Edits to a nanobody against an ABM domain-containing protein

The target was an ABM domain-containing protein from Rhodopseudomonas, possibly a single domain of it: METDQARAIHLKLRCRGPDGQDLIDYLREAAPFYQELPGVTIRLLRNVERPGEFVEIVEYATREAFDADQIRIAEDQQMLKLLGRWRALLTDPPVVEHYEDISTSIG

The starting nanobody, numbered sequentially along its chain, was: QVQLVESGGGLVQAGDSLRLSCAASGRTSSIALMGWFRQAPGKERERVASITSSGRRTDYADSVKGRFTISRDNAKRTLYLQMNTLKPEDTAVYYCAAFDGYEWTYWGQGTQVTVSS

Co-folded model of the target and the binder:
């Protein structure tokens, strides 16, 4: 049986402006589009000590959802347009980390 | 932290086939996607083909669909591009690249492919 492990990408973000409201406004608009791909969920965490810093978490319910979204992120013209707007909100390139969800390993 | 080394380029005639290889080393576990790009003299670099780390999904530029095939051997950590029915307009430096989920961050040095008519 092929393993369909859930995955997550963490993007550690430093936003322009004092509290990152533009990122929040962007994701309110963009997250519905991101989540049109089945099995994709967006979470956003704000750093409580540095409010312009966030972790954007893209959760993938299956490996297939992850694979499909990687193609979309790299190559879909509407996604590339959205990501251009997203990039413009940041002071630096994000720190990108990949995770397997191994929560089932602990119960 | 990822190194990519291409090989297999050369001079061929129109209609010929050629197979490019790309050896990946380093911290490859975070690579989501690998691909081949090409750049002809005086032109912008363009994507040719891409493949997910699982190998389950591929994508191709319209100009190469049906002629080129991207594949990978995960055990050898090697990416391939099989190029069939080559045309003079395929002449370019071909680059292997790796996508980290945000950007095409890692690039090889390139290998020259020249297709004479």
């Amino acid at each position: 049986m092929e393993t369909d492990q859930a995955r997550a990408i963490h993007l550690k973000l430093r936003c322009r402006g004092p509290d990152g409201q533009d990122l929040i406004d962007y994701l309110r608009e963009a997250a519905p589009f991101y989540q049109e791909l089945p099995g994709v969920t967006i979470r956003l965490l704000r750093n409580v000590e540095r409010p312009g810093e966030f972790v954007e978490i893209v959760e993938y319910a299956t490996r297939e959802a992850f694979d499909a979204d990687q193609i979309r992120i790299a190559e879909d013209q509407q996604m590339l347009k959205l990501l251009g707007r997203w990039r413009a909100l940041l002071t630096d390139p994000p720190v990108v980390e990949h995770y397997e969800d191994i929560s089932t390993s602990i119960g | 932290q990822v190194q990519l080394v291409e090989s297999g380029g050369g001079l061929v005639q129109a209609g010929d086939s050629l197979r490019l290889s790309c050896a990946a080393s380093g911290r490859t576990s975070s690579i989501a996607l690998m691909g081949w790009f090409r750049q002809a003299p005086g032109k912008e670099r363009e994507r040719v083909a891409s493949i997910t780390s699982s190998g389950r999904r591929t994508d191709y530029a319209d100009s190469v669909k049906g002629r080129f095939t991207i594949s990978r051997d995960n055990a050898k950590r090697t990416l391939y591009l099989q190029m069939n029915t080559l045309k003079p307009e395929d002449t370019a430096v071909y680059y292997c690249a790796a996508f980290d989920g945000y950007e095409w961050t890692y690039w090889g040095q390139g290998t020259q492919v020249t297709v004479s008519s």

All structures and effects on binding were predicted by computer, and none was measured.

The first round made S50Y in CDR2. By the model's reckoning, the variant bound about as well as the starting design, which remained the incumbent. Serine had hydrogen-bonded to the target's E75. Tyrosine kept that bond and also lay against target I71 and E75, but the added contact brought no evident benefit.

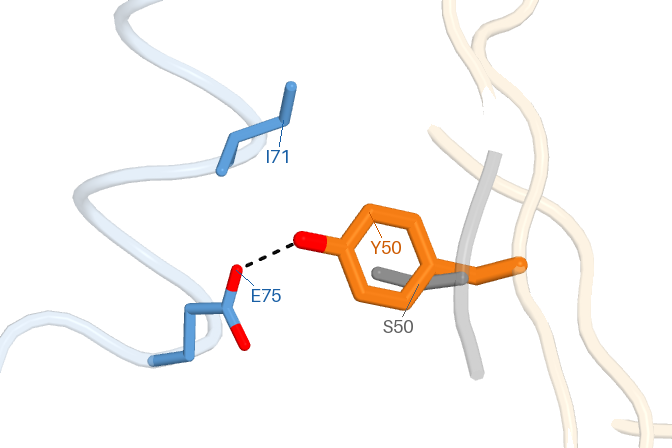
S50Y is shown beside target I71 and E75, with the old side chain gray, the new one orange and target residues blue. Each close-up shows one of several predicted models, with close polar atoms joined by dashes; the description keeps to bonds found in a majority of the models.

The second round combined L33H in CDR1 with R56H in CDR2. The pair was likely a setback and was dropped. L33 had rested on the target's Q70 and I71, while R56 only grazed the target. The variant could not be placed reliably. A polar ring may have suited the leucine's site poorly, but the two edits could not be separated.

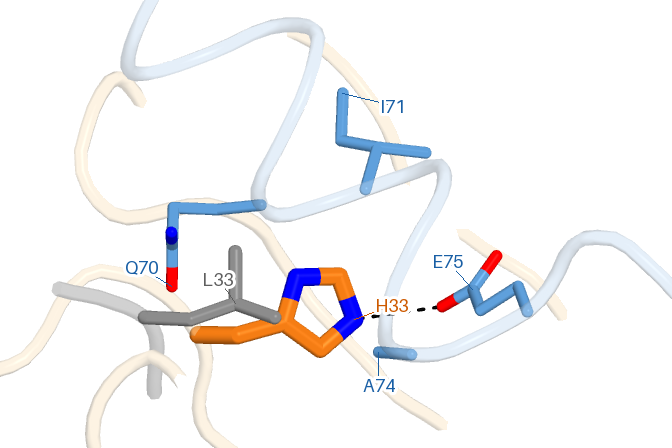
L33H is shown with target Q70, I71, A74 and E75.

The third round paired A32S in CDR1 with F99W in CDR3. The predictions pointed to a probable gain in affinity, and the variant became the incumbent. S32 kept alanine's contacts with target F66 and Q70, and W99 kept phenylalanine's with target I73 and A74. Each also formed a hydrogen bond to Q70, which neither old side chain could do. Either or both may have helped.

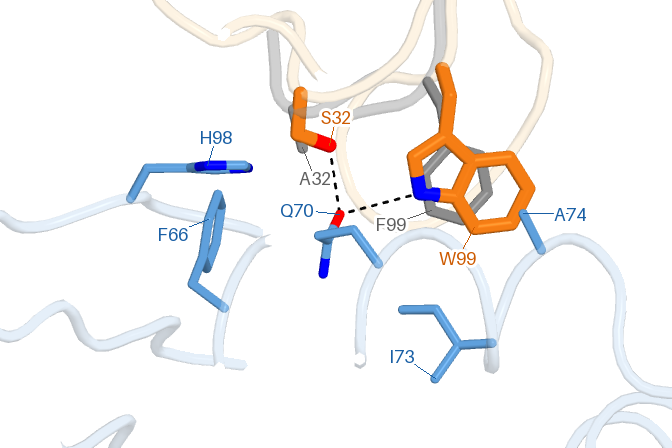
F99W and A32S are shown with target F66, Q70, I73 and A74.

In the fourth round, L33F in CDR1 and R57H in CDR2 gave a much weaker binder by the model's reckoning, and both were discarded. L33 had touched target Q70 and I71. R57 had lain along target D67, A68 and I71 and formed a salt bridge with E64. No dependable complex emerged. Histidine lacks arginine's reach and steady charge, and phenylalanine is bulkier than leucine, so either could have been responsible.

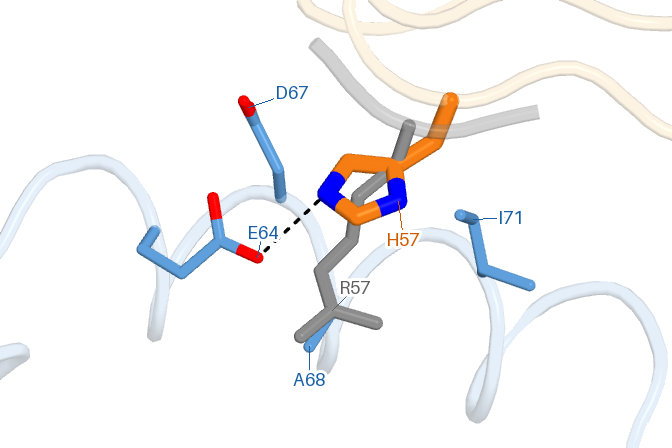
R57H is shown with target E64, D67, A68 and I71.

The fifth round brought S30T in CDR1 and W99L in CDR3. This was likely an improvement, and both were carried forward. Threonine met the target's H98 as serine had. Leucine lay against target Q70 and I73, giving up tryptophan's hydrogen bond and its contact with A74. Elsewhere, the binder's S32 lost hold of Q70 and L33 left I71, but D100 gained contact with target V96 and a hydrogen bond to H98, and Y102 bonded to target E56. The smaller residue may have let CDR3 settle differently, though neither edit was tested alone.

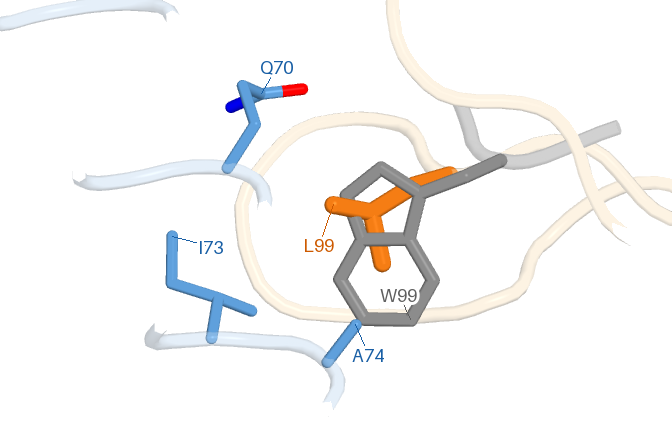
W99L is shown with target Q70, I73 and A74.

The sixth round tried S32I in CDR1 with L99P in CDR3. The forecast was a probable large loss in affinity, and the incumbent stood. S32 had touched target F66, and L99 had touched Q70 and I73. The variant's placement was uncertain. Isoleucine could have crowded a site that had held only small residues, or proline could have distorted the CDR3 backbone.

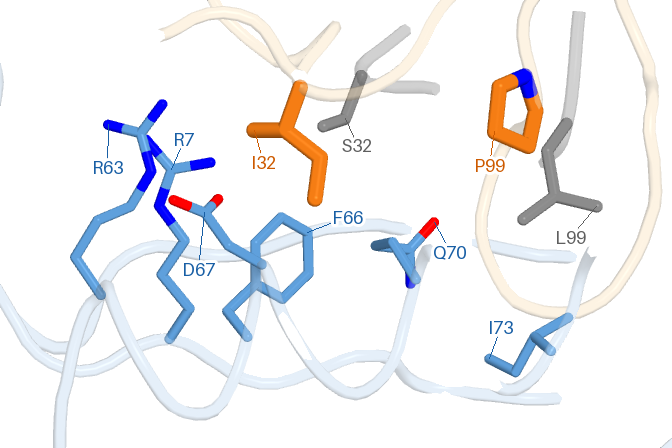
S32I and L99P are shown with target F66, Q70 and I73.

The seventh round made L99Y and E103K, both in CDR3. The model judged the variant a far weaker binder than the incumbent, and it was set aside. Tyrosine stayed on target I73 and hydrogen-bonded to R87, but left Q70. E103 had lain against target W86 and R87, forming a salt bridge with the arginine, which lysine hardly reached. The binder's D100 also lost its hold on target V96 and H98. Putting a positive charge near R87 was a plausible cause, although the tyrosine may have contributed.

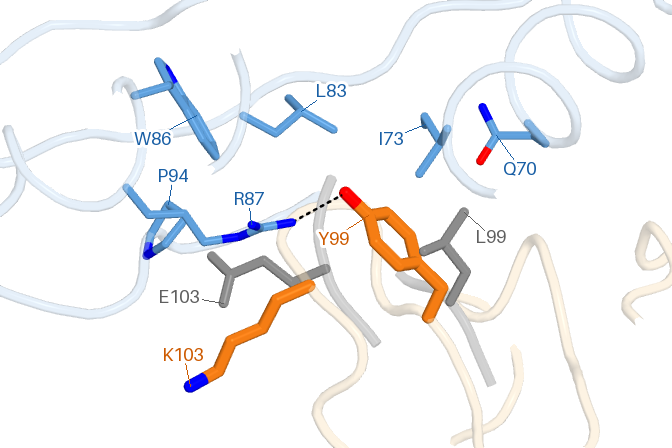
L99Y and E103K are shown with target Q70, I73, W86 and R87.

The eighth round introduced L33R in CDR1 and S54R in CDR2. This was likely a severe setback, and neither was kept. L33 had rested on target Q70, and S54 had brushed R63 and D67. The model found no convincing arrangement for the variant. Long, charged side chains may have been hard to accommodate here, particularly near the target's own R63.

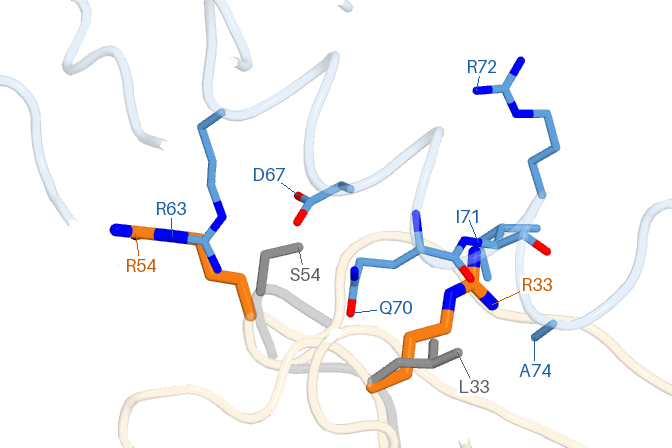
L33R and S54R are shown on the earlier design's pose, with target R63, D67, Q70 and I71.

The ninth round combined T30S in CDR1 with D100Y in CDR3. The computed result suggested a steep fall in affinity, and the pair was rejected. The restored serine made a backbone hydrogen bond to target H98, which threonine had leaned on. Tyrosine kept aspartate's contact with target V96 but traded the hydrogen bond to H98 for one to the V96 backbone. The binder's Y102 lost packing against target E56 and V58, and E103 against W86, hinting that the whole loop had shifted.

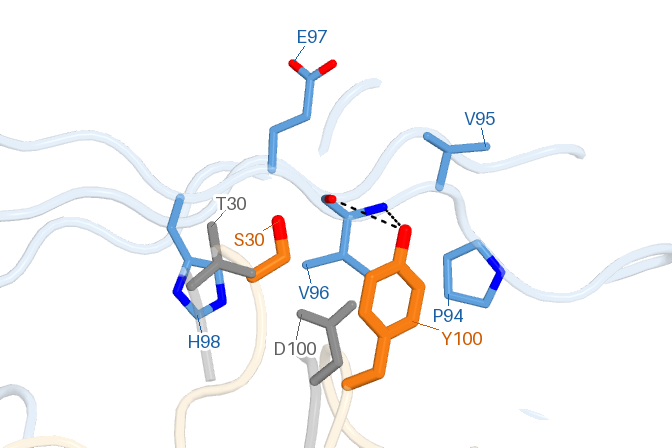
D100Y and T30S are shown with target V96, H98 and their neighbors.

In the tenth round, S54Q in CDR2 and L99V in CDR3 produced a far weaker binder in the model's estimate, and the incumbent was retained. Glutamine, like serine, only skimmed target R63 and D67. Valine lost leucine's contact with target I73 and scarcely met Q70, while the binder's R57 slipped off target D67 and Y102 lost packing on E56. Valine may have been too short, though its effect was not isolated.

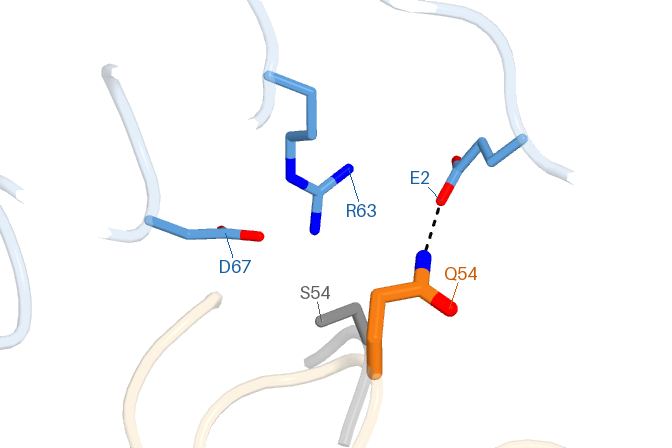
S54Q is shown with target E2, R63 and D67.

The eleventh round made D59S in CDR2. It was likely an improvement, and the variant became the incumbent. Aspartate had sat against the target's E75, bringing negative charges together. Serine hydrogen-bonded to that glutamate instead. Because the edit stood alone, the predicted gain could be assigned to it, most plausibly through the exchange of repulsion for attraction.

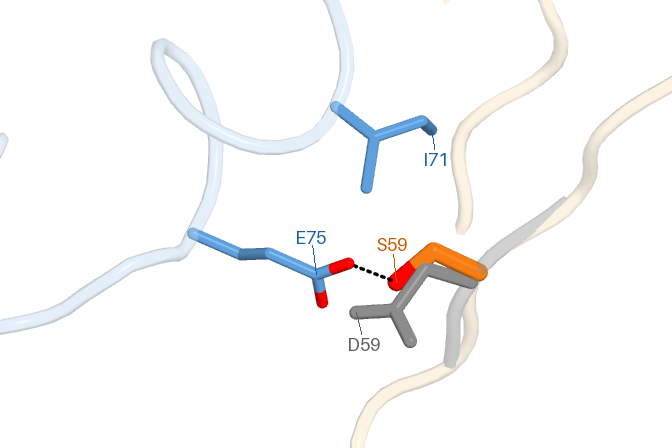
D59S is shown with target I71 and E75.

The twelfth round paired S53I in CDR2 with D100E in CDR3. The predictions indicated probably no real difference in affinity, so the incumbent stayed. Isoleucine lost serine's hydrogen bond to target R63 and found no lasting partner. Glutamate remained on target V96 but lost the bond to H98. The binder's R56 came near the like-charged R63, while new contacts of T30 with target V96 and S59 with I71 may have compensated.

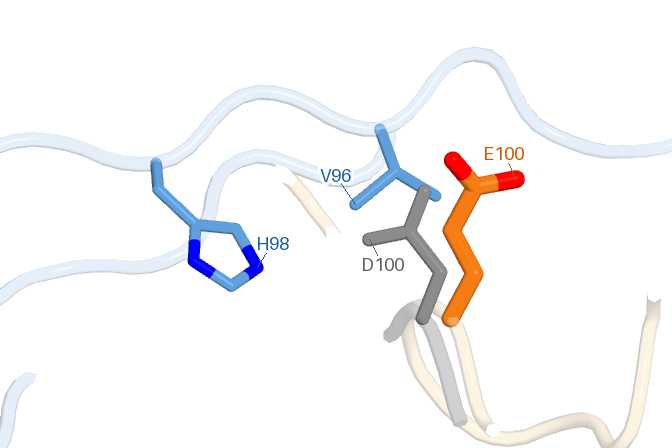
D100E is shown with target V96 and H98.

The thirteenth round tried S29F in CDR1. By the model's reckoning the variant was about as good a binder as the incumbent, and it was not adopted. Neither side chain touched the target consistently, which probably explained the indifference. Nearby contacts were reshuffled, with the binder's I31 taking over from T30 against target H98.

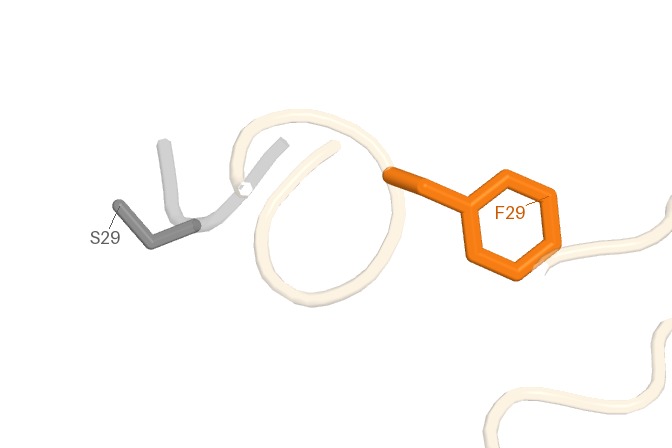
S29F is shown with the old binder laid onto the new pose and no target residue close enough to draw.

The fourteenth round made S53I by itself. It was likely a setback and was dropped. Again the hydrogen bond to target R63 disappeared with nothing in its place, suggesting that the serine hydroxyl was useful. The same edit had been neutral alongside D100E, so the glutamate may have offset its cost, although the contacts did not establish how.

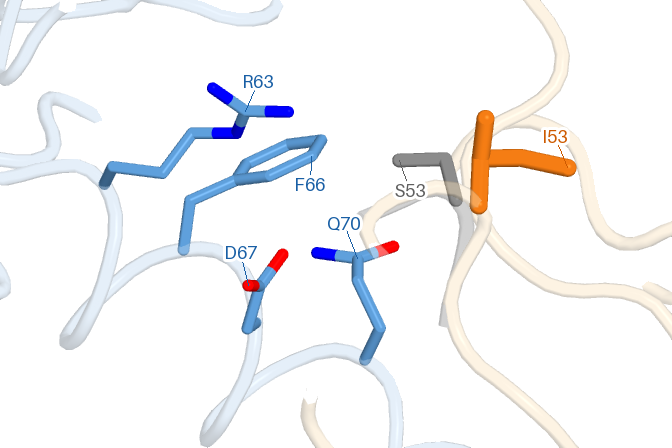
S53I is shown with target R63, F66, D67 and Q70.

The fifteenth round combined L33I in CDR1 with Y102L in CDR3. The forecast was a probable heavy loss in affinity, and both were discarded. Isoleucine kept the contact with target Q70. Y102 had nestled among target L11, I73, L83 and W86 and hydrogen-bonded to E56. Leucine retained those hydrophobic neighbors but lost E56 altogether, and the binder's R57 came away from target D67 and A68. The pocket seemed to favor a ring tipped with a hydroxyl, but L33I could not be cleared, since every variant altered at that position had fared worse.

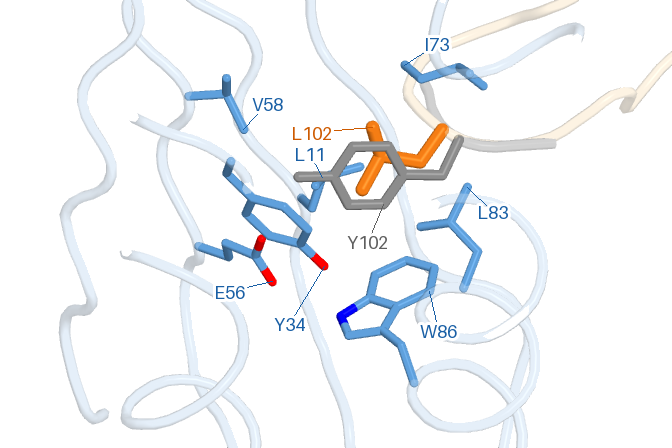
Y102L is shown with target L11, E56, I73, L83 and W86.

The sixteenth round made D100Y alone. The model rated the variant a weaker binder than the incumbent, which was kept. Tyrosine again lay on target V96 and bonded to its backbone, at the expense of the hydrogen bond to H98. The binder's T30 also lost contact with H98. Since glutamate had forfeited the same bond without a net penalty in its paired variant, the ring's bulk or the missing charge may have mattered more than the bond itself.

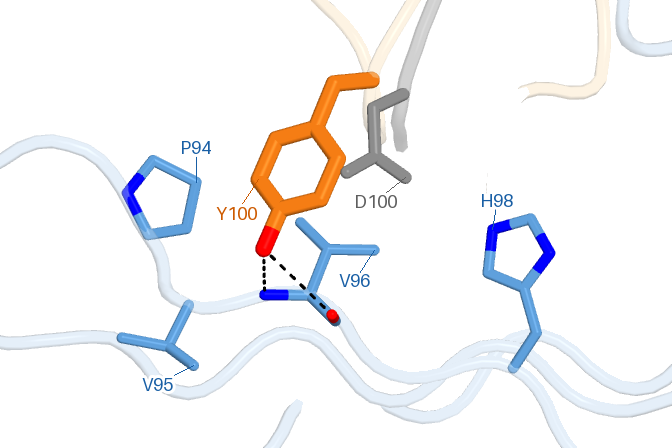
D100Y is shown with target P94, V95, V96 and H98.

The seventeenth round made W104E in CDR3. It was likely a major setback and was rejected. Tryptophan had covered the target's A74, whereas glutamate made no stable contact. The binder's L99 also left target I73, L33 moved from Q70 to I71, and T30 left H98. These wider changes suggested that the large ring helped support the binding loops as well as covering a nonpolar spot.

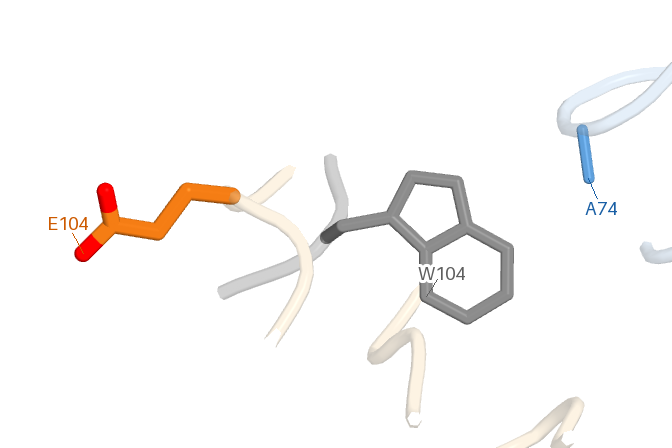
W104E is shown with target A74.

The best design was the incumbent from the eleventh round, carrying S30T, A32S, D59S and F99L relative to the start. It was predicted to bind far better than the starting nanobody, with a confidently modelled interface. Its sequence was: QVQLVESGGGLVQAGDSLRLSCAASGRTSTISLMGWFRQAPGKERERVASITSSGRRTSYADSVKGRFTISRDNAKRTLYLQMNTLKPEDTAVYYCAALDGYEWTYWGQGTQVTVSS

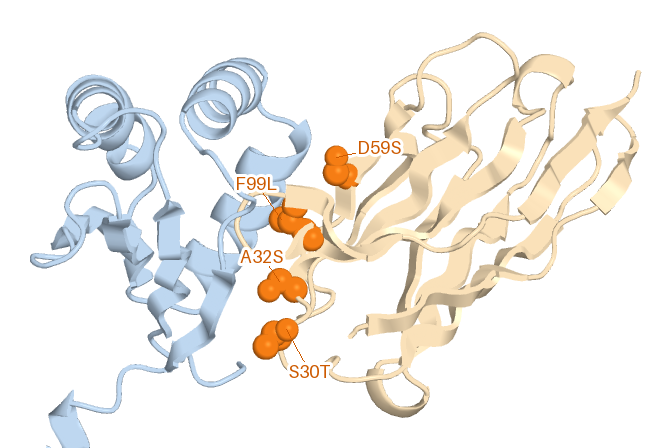
The final complex is shown with the target pale blue, the binder pale orange and the side chains that differ from the start as orange spheres.

The predictions favored a binder that anchored CDR3 on the target's nonpolar surface, with tyrosine at 102 in the pocket by E56, tryptophan at 104 over A74 and leucine at 99 against I73. Around this core, they favored acidic residues at binder positions 100 and 103, near target H98 and R87, a serine at 53 for target R63 and a neutral hydrogen-bond donor at 59 for target E75. The best design also kept T30 on target H98, a small S32 and L33 at Q70, S54 at D67, and R57 along D67, A68 and I71, although the evidence for these came only from paired edits.

Extra bulk at binder positions 29 and 50 earned nothing in the predictions. They argued against an acid facing target E75, tyrosine at 100, isoleucine alone at 53 and glutamate in place of W104. Less certainly, they disfavored a positive charge facing target R87, proline or valine at 99, and replacement of L33 or Y102.